# Mutating an antibody against a DNA methyltransferase-related domain

The target was a Microbacteriaceae protein containing a methylated-DNA-[protein]-cysteine S-methyltransferase DNA binding domain, and the sequence used may cover just one domain. The site was mostly helical, with adjoining loops, and mixed charged and nonpolar residues.

Target sequence: MDEDFIEGVHAVVEGVPPGHVIAYSQVAALIGSRSARGVGRVMRYYGSALPWWRVVRSDGVVPAERAARAAAHYDAEGTPYTVTANGLRLGRAAFTD

Starting antibody Fv: VH: EVQLQQSGPELVKPGASVKMSCKASGYTFAARDMHWVKQKPGQGLEWIGYINIAFDYTKYNEKFKGKATLTSDKSSSTAYMELSSLASEDSAVYYCARRGSGKRFDYWGQGTLVTVSA VL: NIMMTQSPSSLAVSAGEKVTMSCKSSQSLFNTLYKKNYLAWYQQKPGQSPKLLIYWASTRYSGVPDRFTGSGSGTDFTLTISSVQAEDLAVYYCHQAYIDYTFGGGTKLEIK

This is the structural model for those sequences.
Amino acid sequence: MDEDFIEGVHAVVEGVPPGHVIAYSQVAALIGSRSARGVGRVMRYYGSALPWWRVVRSDGVVPAERAARAAAHYDAEGTPYTVTANGLRLGRAAFTD
Amino acid sequence: EVQLQQSGPELVKPGASVKMSCKASGYTFAARDMHWVKQKPGQGLEWIGYINIAFDYTKYNEKFKGKATLTSDKSSSTAYMELSSLASEDSAVYYCARRGSGKRFDYWGQGTLVTVSA
Amino acid sequence: NIMMTQSPSSLAVSAGEKVTMSCKSSQSLFNTLYKKNYLAWYQQKPGQSPKLLIYWASTRYSGVPDRFTGSGSGTDFTLTISSVQAEDLAVYYCHQAYIDYTFGGGTKLEIK
Repeated sequence: MDEDFIEGVHAVVEGVPPGHVIAYSQVAALIGSRSARGVGRVMRYYGSALPWWRVVRSDGVVPAERAARAAAHYDAEGTPYTVTANGLRLGRAAFTD
Repeated sequence: EVQLQQSGPELVKPGASVKMSCKASGYTFAARDMHWVKQKPGQGLEWIGYINIAFDYTKYNEKFKGKATLTSDKSSSTAYMELSSLASEDSAVYYCARRGSGKRFDYWGQGTLVTVSA
Repeated sequence: NIMMTQSPSSLAVSAGEKVTMSCKSSQSLFNTLYKKNYLAWYQQKPGQSPKLLIYWASTRYSGVPDRFTGSGSGTDFTLTISSVQAEDLAVYYCHQAYIDYTFGGGTKLEIK
């Protein structure tokens, strides 16, 4: 994986302010890429060292297996979310522009 | 290919303000934080603060709160620092530096000399 | 706030000699999650901007000659130049990025 791409993902994700989330595609766009899947790969490999709960799908869905840990972070940071049958969902108010 | 080009030297009177620029090229400007560093003549380096350009927020060394104001303009790929209420201790070279992985400063501007003359 | 202390403040050696310089922090720079020390070394030649030499305490930045070696962990760090060249005339700064950002006072290297 390209080191400059990995670097860009780290820099953007580390910079997301508490209480907000960003879509994988928005991270890609900020670093001049169309590869939201590439961002996902970086997050899988390095995610435990990053504020991973701040990077979500564009539809705001966080799946059940991650929901409890993500919710703990959202509660601590004041990030608005809704509990769903399949996990949780972040509304538009939580997204950065 | 990454380049940070800073504005030219400033000669200013005590009590005035100065705003200097750092124009970035060779990378996606908003993807990286921009830091600022002070160096008084014949002295060491001192961290001032940074601006997160993607999300438009700043963090300052406590010593420089109220002295330095960091801003940016994404459309021109330019970061700015304004220094207020200038005094003789503000005479220095001021560098911009890009944050890289591991919070290292991988690219630096050439510096802007500010001279505060009584 | 983390204090950074470099020693010596200056030294002069002949070309070809080995030099070491010390950098000490007031608290550990070791990040247990990344297993890395947030310690970098910068070289500033006369009239020039600083340039990155070493990051993560011991990793050479791209293009940095093998004679430059960073070592140490936690609170004690060393920069070693195994065979000093004339072009190594500079001030060397250590830098922590564990909590905020702090430079050491610098070590001035002169070549006789």

Antibody residues are labelled heavy or light and numbered sequentially along each chain, without a standard antibody scheme. Every structure and outcome here came from computation, and none was measured in a laboratory.

In each trial, a script mutated the best design so far, called the incumbent, and the variant was compared with it. The first incumbent was the starting antibody, which had no reliable predicted placement on the target.

## Trial 1: heavy F55->Y and heavy S101->H

With heavy F55->Y and heavy S101->H included, the antibody was predicted to underperform the incumbent. The mutations added a hydroxyl to a ring in CDR-H2 and replaced a small CDR-H3 side chain with an imidazole. Neither design could be placed reliably, so contacts offered no explanation.

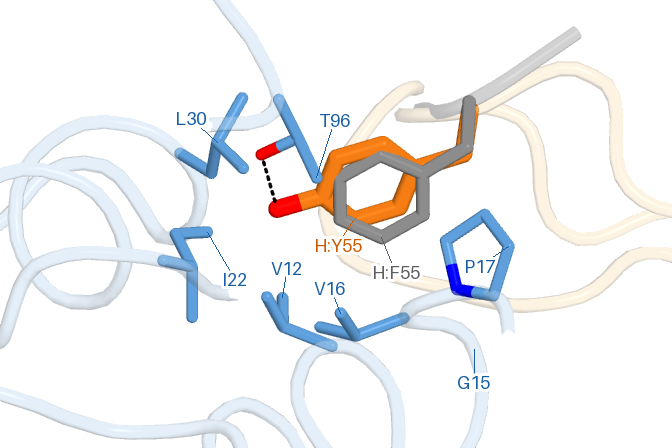
Heavy F55->Y is shown with the old side chain gray, the new one orange, and target V12, G15, V16, P17, I22, L30 and T96 blue. Each close-up shows one of several predicted models, with close polar atoms joined by dashes; the text goes by what most predictions agree on, which may be fewer bonds.

## Trial 2: heavy S101->N

Heavy S101->N weakened predicted binding. Asparagine kept this CDR-H3 position polar while exchanging a hydroxyl for a larger amide, but the pose remained too uncertain to identify a partner for either group.

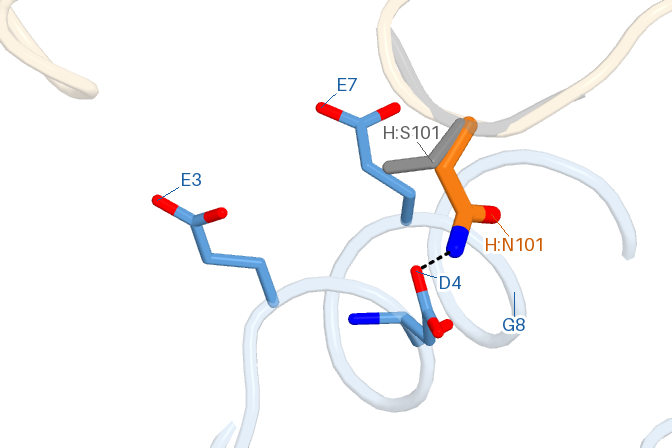
Heavy S101->N is shown with target E3, D4, E7 and G8, the old antibody overlaid on the new pose.

## Trial 3: heavy F55->D and heavy Y57->H

In the mutant carrying heavy F55->D and heavy Y57->H, computed binding was diminished. Two large aromatic side chains in CDR-H2 gave way to an acid and a smaller polar ring. No dependable pose emerged, and the two effects could not be separated.

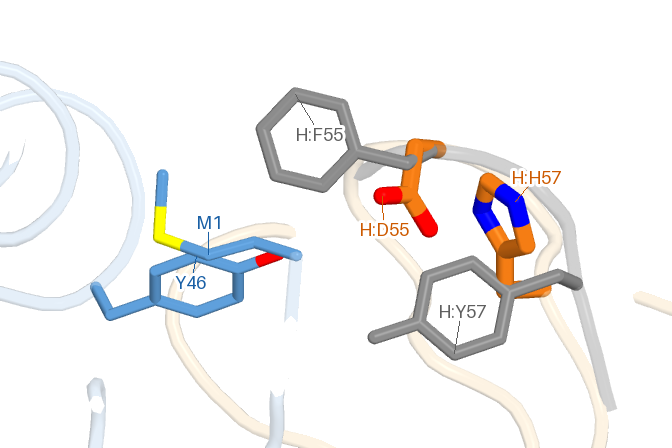
Heavy F55->D and heavy Y57->H are shown with target M1 and Y46, the old antibody overlaid on the new pose.

## Trial 4: heavy N52->H and light Y34->S

When heavy N52->H and light Y34->S were present, the antibody's modelled hold loosened. CDR-H2 gained a ring and CDR-L1 lost one, but where either loop met the target remained unresolved.

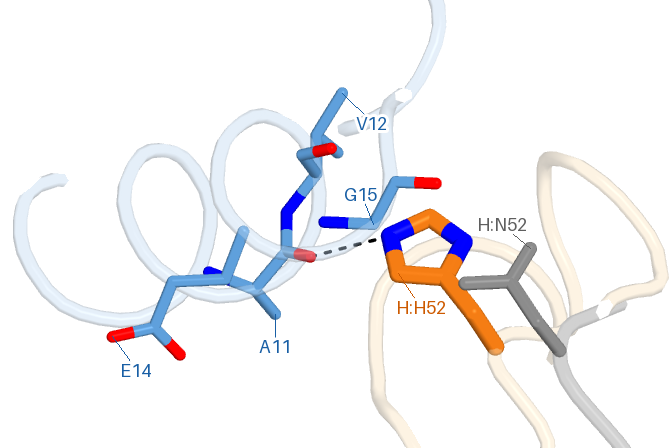
Heavy N52->H is shown with target A11, V12, E14 and G15.

## Trial 5: light Y34->W

With light Y34->W included, the antibody was expected to bind less well than the incumbent. Tryptophan offered CDR-L1 a broader aromatic surface at the cost of tyrosine's hydroxyl. The extra bulk did not produce a settled pose.

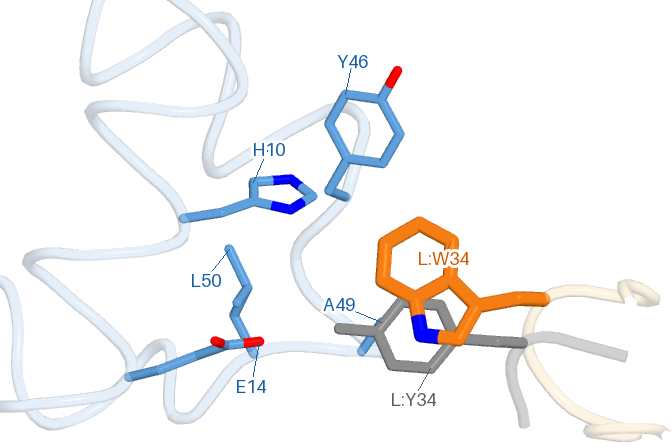
Light Y34->W is shown with target H10, E14, Y46, A49 and L50.

## Trial 6: heavy R104->H and light L33->F

Together, heavy R104->H and light L33->F reduced predicted binding. A long cationic side chain in CDR-H3 became shorter and mostly neutral, while an aliphatic one in CDR-L1 became aromatic. There were no trustworthy contacts to compare.

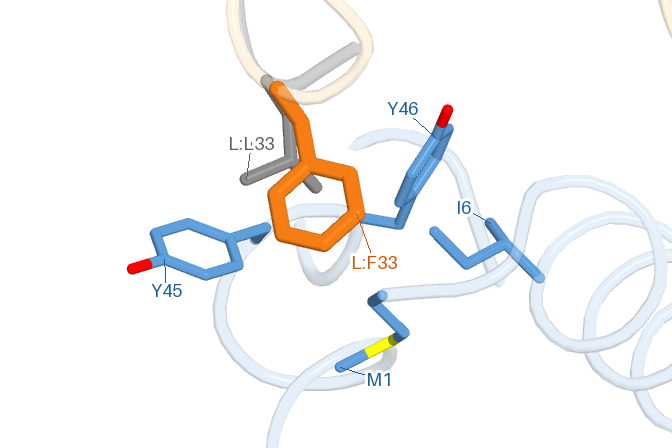
Light L33->F is shown with target M1, I6, Y45 and Y46, the old antibody overlaid on the new pose.

## Trial 7: heavy R32->Y and light Y34->M

For the mutant with heavy R32->Y and light Y34->M, modelled binding declined. The pair removed a positive charge from CDR-H1 and put a flexible thioether in place of a CDR-L1 ring. The placement stayed uncertain, as did the cause.

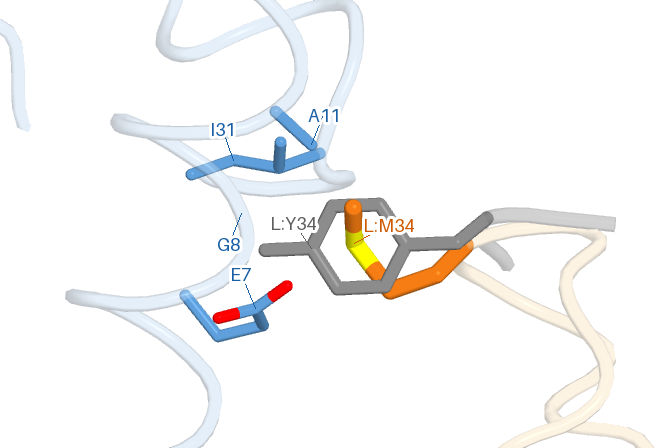
Light Y34->M is shown with target E7, G8, A11 and I31, the old antibody overlaid on the new pose.

## Trial 8: light Y34->L

With light Y34->L present, the predicted grip on the target slackened. Leucine retained nonpolar bulk but had neither ring nor hydroxyl. Together with the tryptophan result, this hinted at a preference for tyrosine itself, though no reliable structure showed why.

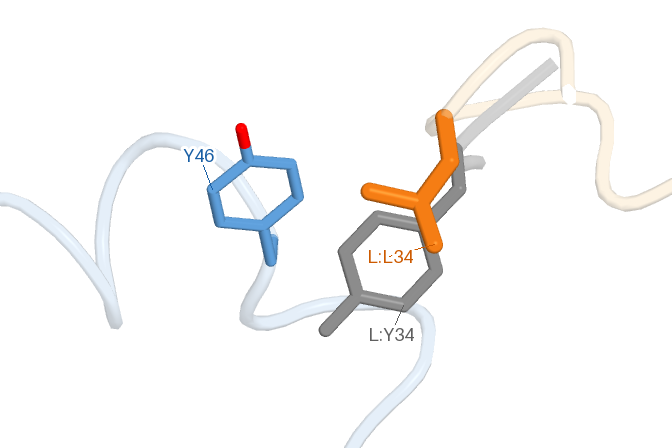
Light Y34->L is shown with target Y46, the old antibody overlaid on the new pose.

## Trial 9: heavy R104->H

Carrying heavy R104->H alone, the antibody was predicted to fall behind the incumbent. Histidine was therefore unfavorable here even without the light chain mutation of trial 6, for reasons the unresolved pose could not reveal. The starting antibody remained the incumbent.

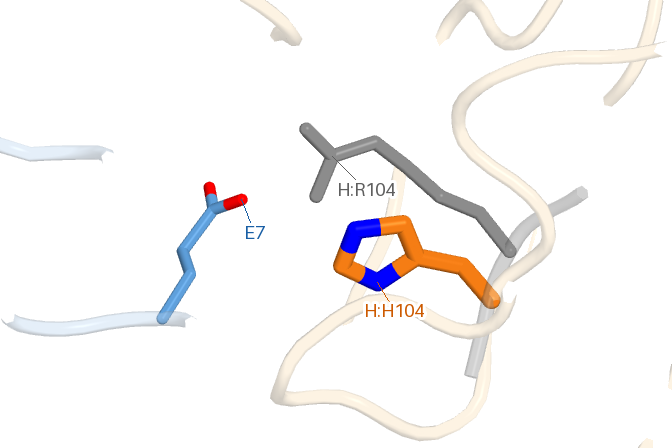
Heavy R104->H is shown with target E7.

## Trial 10: heavy A31->G

Heavy A31->G improved predicted binding. With this methyl group gone from CDR-H1, a well-defined pose appeared, in which the backbone of heavy G31 hydrogen-bonded to the backbone of target L30.

Glycine permits close approaches and backbone angles that other residues resist, and either property may have let the main chains meet. The variant became the incumbent.

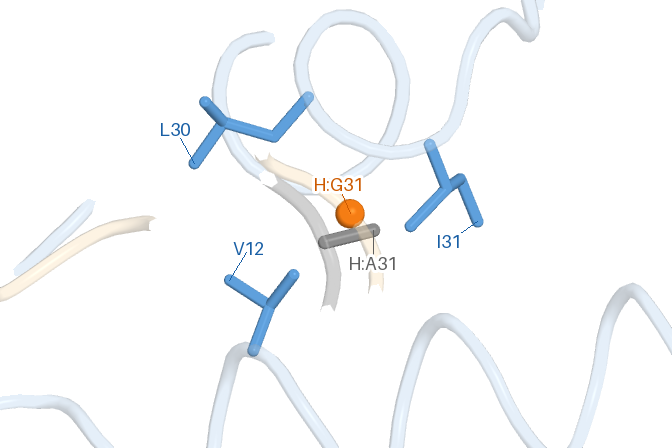
Heavy A31->G is shown with target V12, L30 and I31.

## Trial 11: heavy F55->L and light Y34->F

In the mutant combining heavy F55->L and light Y34->F, computed binding was greatly diminished. In the incumbent, heavy F55 lay against target V12, G15, V16, P17 and T96, while light Y34 hydrogen-bonded to target H10 and rested against H10 and Y46.

The mutations removed the ring from the first contact and the hydroxyl from the second, and the defined pose disappeared. Either loss could have been responsible.

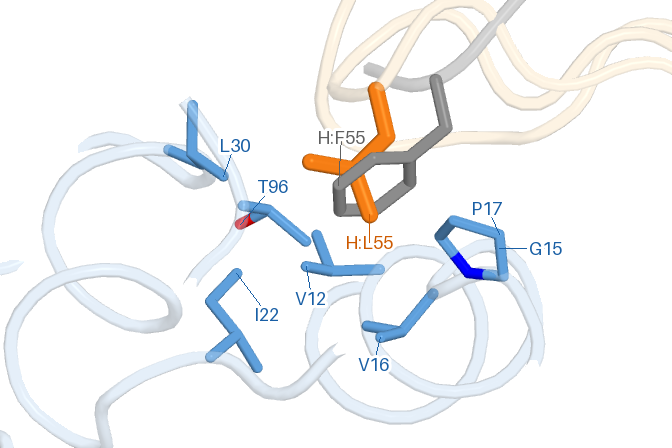
Heavy F55->L is shown with target V12, G15, V16, P17, I22, L30 and T96.

## Trial 12: heavy G31->S

Once heavy G31->S was present, the modelled hold loosened. Serine leaned on target I31, but the backbone hydrogen bond to target L30 was gone. Elsewhere, heavy R32 gained contact with target E7 and heavy S101 formed a hydrogen bond to target E3, without making up the difference.

Since alanine and serine both fared worse than glycine, even a small side chain probably hindered the backbone's approach. Glycine was retained.

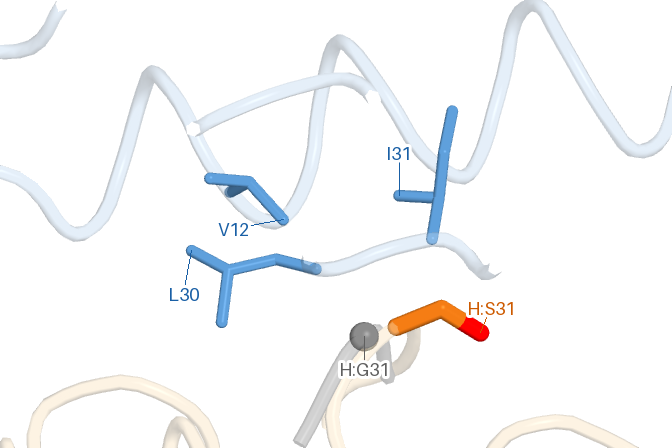
Heavy G31->S is shown with target V12, L30 and I31.

## Trial 13: light Y34->S

With light Y34->S included, the antibody was predicted to underperform the incumbent by a wide margin, and it could no longer be placed reliably. Serine kept a hydroxyl but was presumably too short to reproduce tyrosine's hydrogen bond to target H10, and it had no ring to lay against target H10 and Y46.

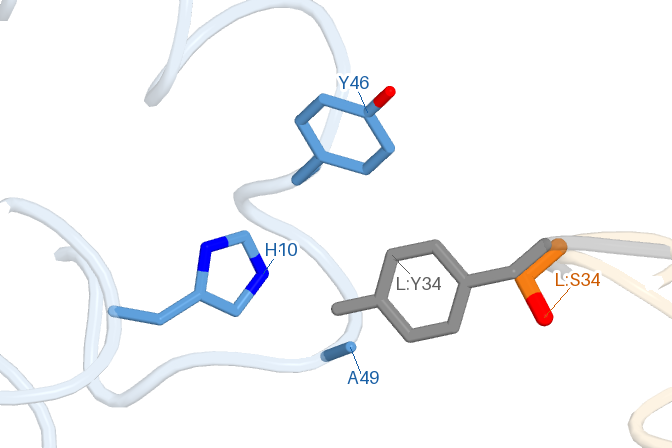
Light Y34->S is shown with target H10, Y46 and A49, the variant overlaid on the earlier design's pose.

## Trial 14: heavy F55->I

Heavy F55->I sharply weakened predicted binding and left the pose unresolved. Isoleucine is strongly hydrophobic, so nonpolar character alone was apparently insufficient. The patch around target V12, G15, V16 and P17 probably suited a flat ring better than a shorter, branched side chain. The design from trial 10 remained the incumbent.

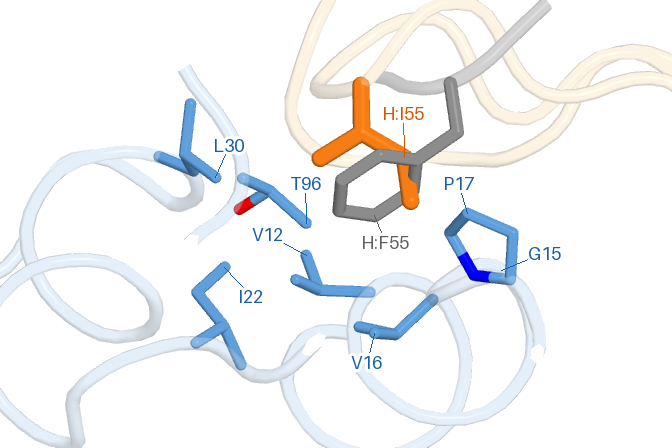
Heavy F55->I is shown with target V12, G15, V16, P17, I22, L30 and T96.

## Trial 15: heavy K103->R and light I99->D

In the mutant with heavy K103->R and light I99->D, computed binding was enhanced. Heavy K103 in CDR-H3 had made no consistent contact, whereas arginine just reached target E14. Light position 99, in CDR-L3, had no lasting contact before or after, and heavy R32 gained packing against target E7.

Arginine's broad, positively charged tip may have suited the nearby glutamate, but such faint contact explained little, and neither mutation was tested alone. Both were carried into the new incumbent.

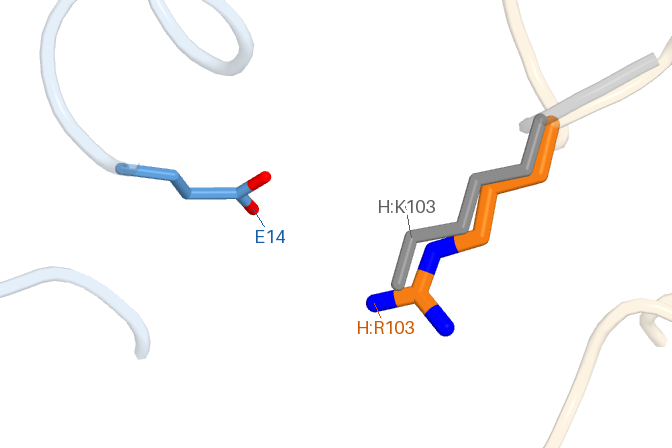
Heavy K103->R is shown with target E14.

## Trial 16: heavy T28->N and heavy R104->M

With heavy T28->N and heavy R104->M present, the predicted hold tightened greatly. In CDR-H1, asparagine preserved threonine's packing against target I31 and G32 and added hydrogen bonds to the backbone of target A29 and L30. Heavy R104 had only grazed target E3, and methionine made no persistent contact.

The surrounding interface also shifted. Heavy R32 met target G8, and heavy Y57 settled against target G15 and hydrogen-bonded to its backbone. Heavy N52 lost its hydrogen bond to the backbone of target A11, and heavy R99 stopped packing against target E7.

The amide's longer reach was a plausible source of the gain, although a contribution from methionine could not be excluded. The double mutant became the incumbent.

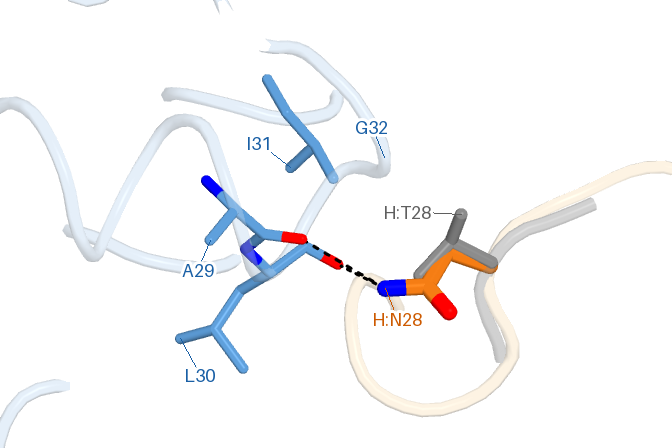
Heavy T28->N is shown with target A29, L30, I31 and G32.

## Trial 17: heavy F55->A and light L33->I

Carrying heavy F55->A and light L33->I, the antibody was expected to bind far less well than the incumbent. Heavy F55 had covered its nonpolar patch, now including target I22, and light L33 had rested on target A49. The variant had no dependable pose.

Shrinking the ring to a methyl group was the likelier cause given trial 14, but the altered branching at light position 33 may also have mattered.

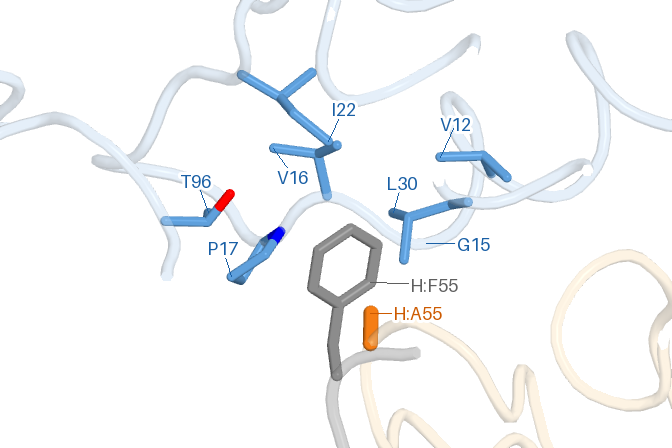
Heavy F55->A is shown with target V12, G15, V16, P17, I22, L30 and T96.

## Trial 18: heavy N28->Q and heavy R32->H

Heavy N28->Q and heavy R32->H together greatly weakened predicted binding. Glutamine still lay against target I31 and G32 but lost the hydrogen bonds to the backbone of target A29 and L30. Heavy R32 had formed a salt bridge with target D4, hydrogen-bonded to its backbone and pressed against target E7 and G8, whereas histidine merely brushed D4 and E7.

The backbone bond between heavy G31 and target L30 also vanished, suggesting that CDR-H1 had been unseated more broadly. The mutations' separate effects were unknown, and neither was kept.

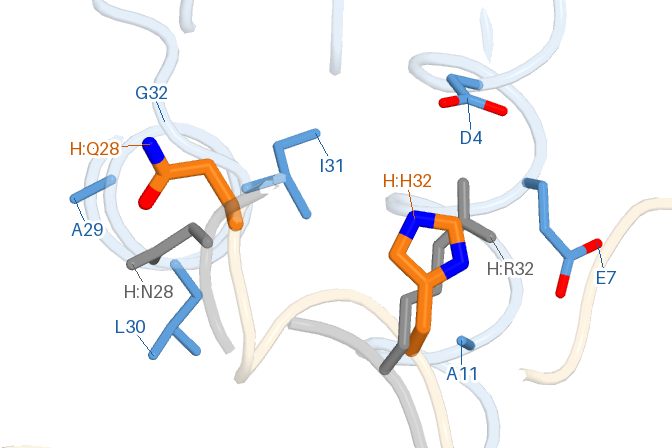
Heavy N28->Q and heavy R32->H are shown with target D4, E7, A11, A29, L30, I31 and G32.

## The resulting antibody

The best design overall came from trial 16 and carried heavy T28->N, A31->G, K103->R and R104->M, plus light I99->D. It had a confidently modelled interface and far better predicted binding than the start.

Final sequence: VH: EVQLQQSGPELVKPGASVKMSCKASGYNFAGRDMHWVKQKPGQGLEWIGYINIAFDYTKYNEKFKGKATLTSDKSSSTAYMELSSLASEDSAVYYCARRGSGRMFDYWGQGTLVTVSA VL: NIMMTQSPSSLAVSAGEKVTMSCKSSQSLFNTLYKKNYLAWYQQKPGQSPKLLIYWASTRYSGVPDRFTGSGSGTDFTLTISSVQAEDLAVYYCHQAYDDYTFGGGTKLEIK

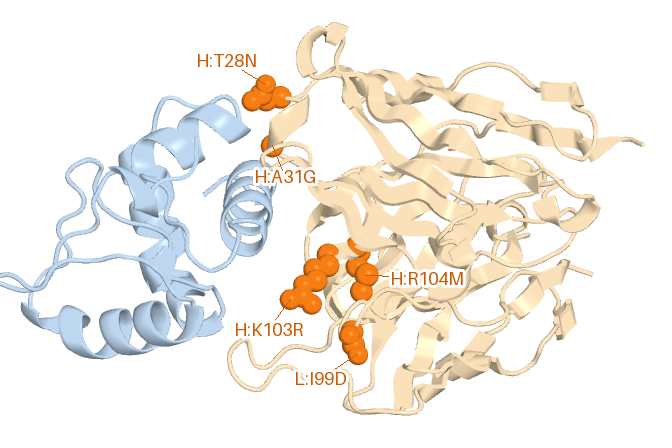
The whole final complex is shown with the target pale blue, the antibody pale orange, and side chains that differ from the start as orange spheres.

## What this target wants from a binder

The predictions favored a CDR-H1 able to bond with the target backbone at A29 and L30. That meant glycine at heavy 31, supported by single mutations, and asparagine at heavy 28, supported only by paired ones.

They also favored aromatic anchors: phenylalanine at heavy 55 on the nonpolar patch around target V12, V16 and P17, and tyrosine at light 34 against target H10 and Y46. Heavy Y57 and light L33 added contacts beside them.

The target's acidic residues were met by arginines in the final model. Heavy R32 and R98 formed salt bridges with target D4, heavy R99 with target E7 and E14, and heavy R103 with target E14. Heavy S101 and the framework residue light Y55 hydrogen-bonded to target E3. Heavy D106 sat near the like-charged target D4, a possible repulsion that went untested.

The predictions argued against adding a side chain at heavy 31, removing the ring at heavy 55, replacing tyrosine at light 34, or using asparagine at heavy 101 or histidine at heavy 104. Less directly, they discouraged giving up heavy R32. Swaps that looked conservative often fared poorly, so the favored side chains seemed to match this surface in shape and reach as well as chemistry.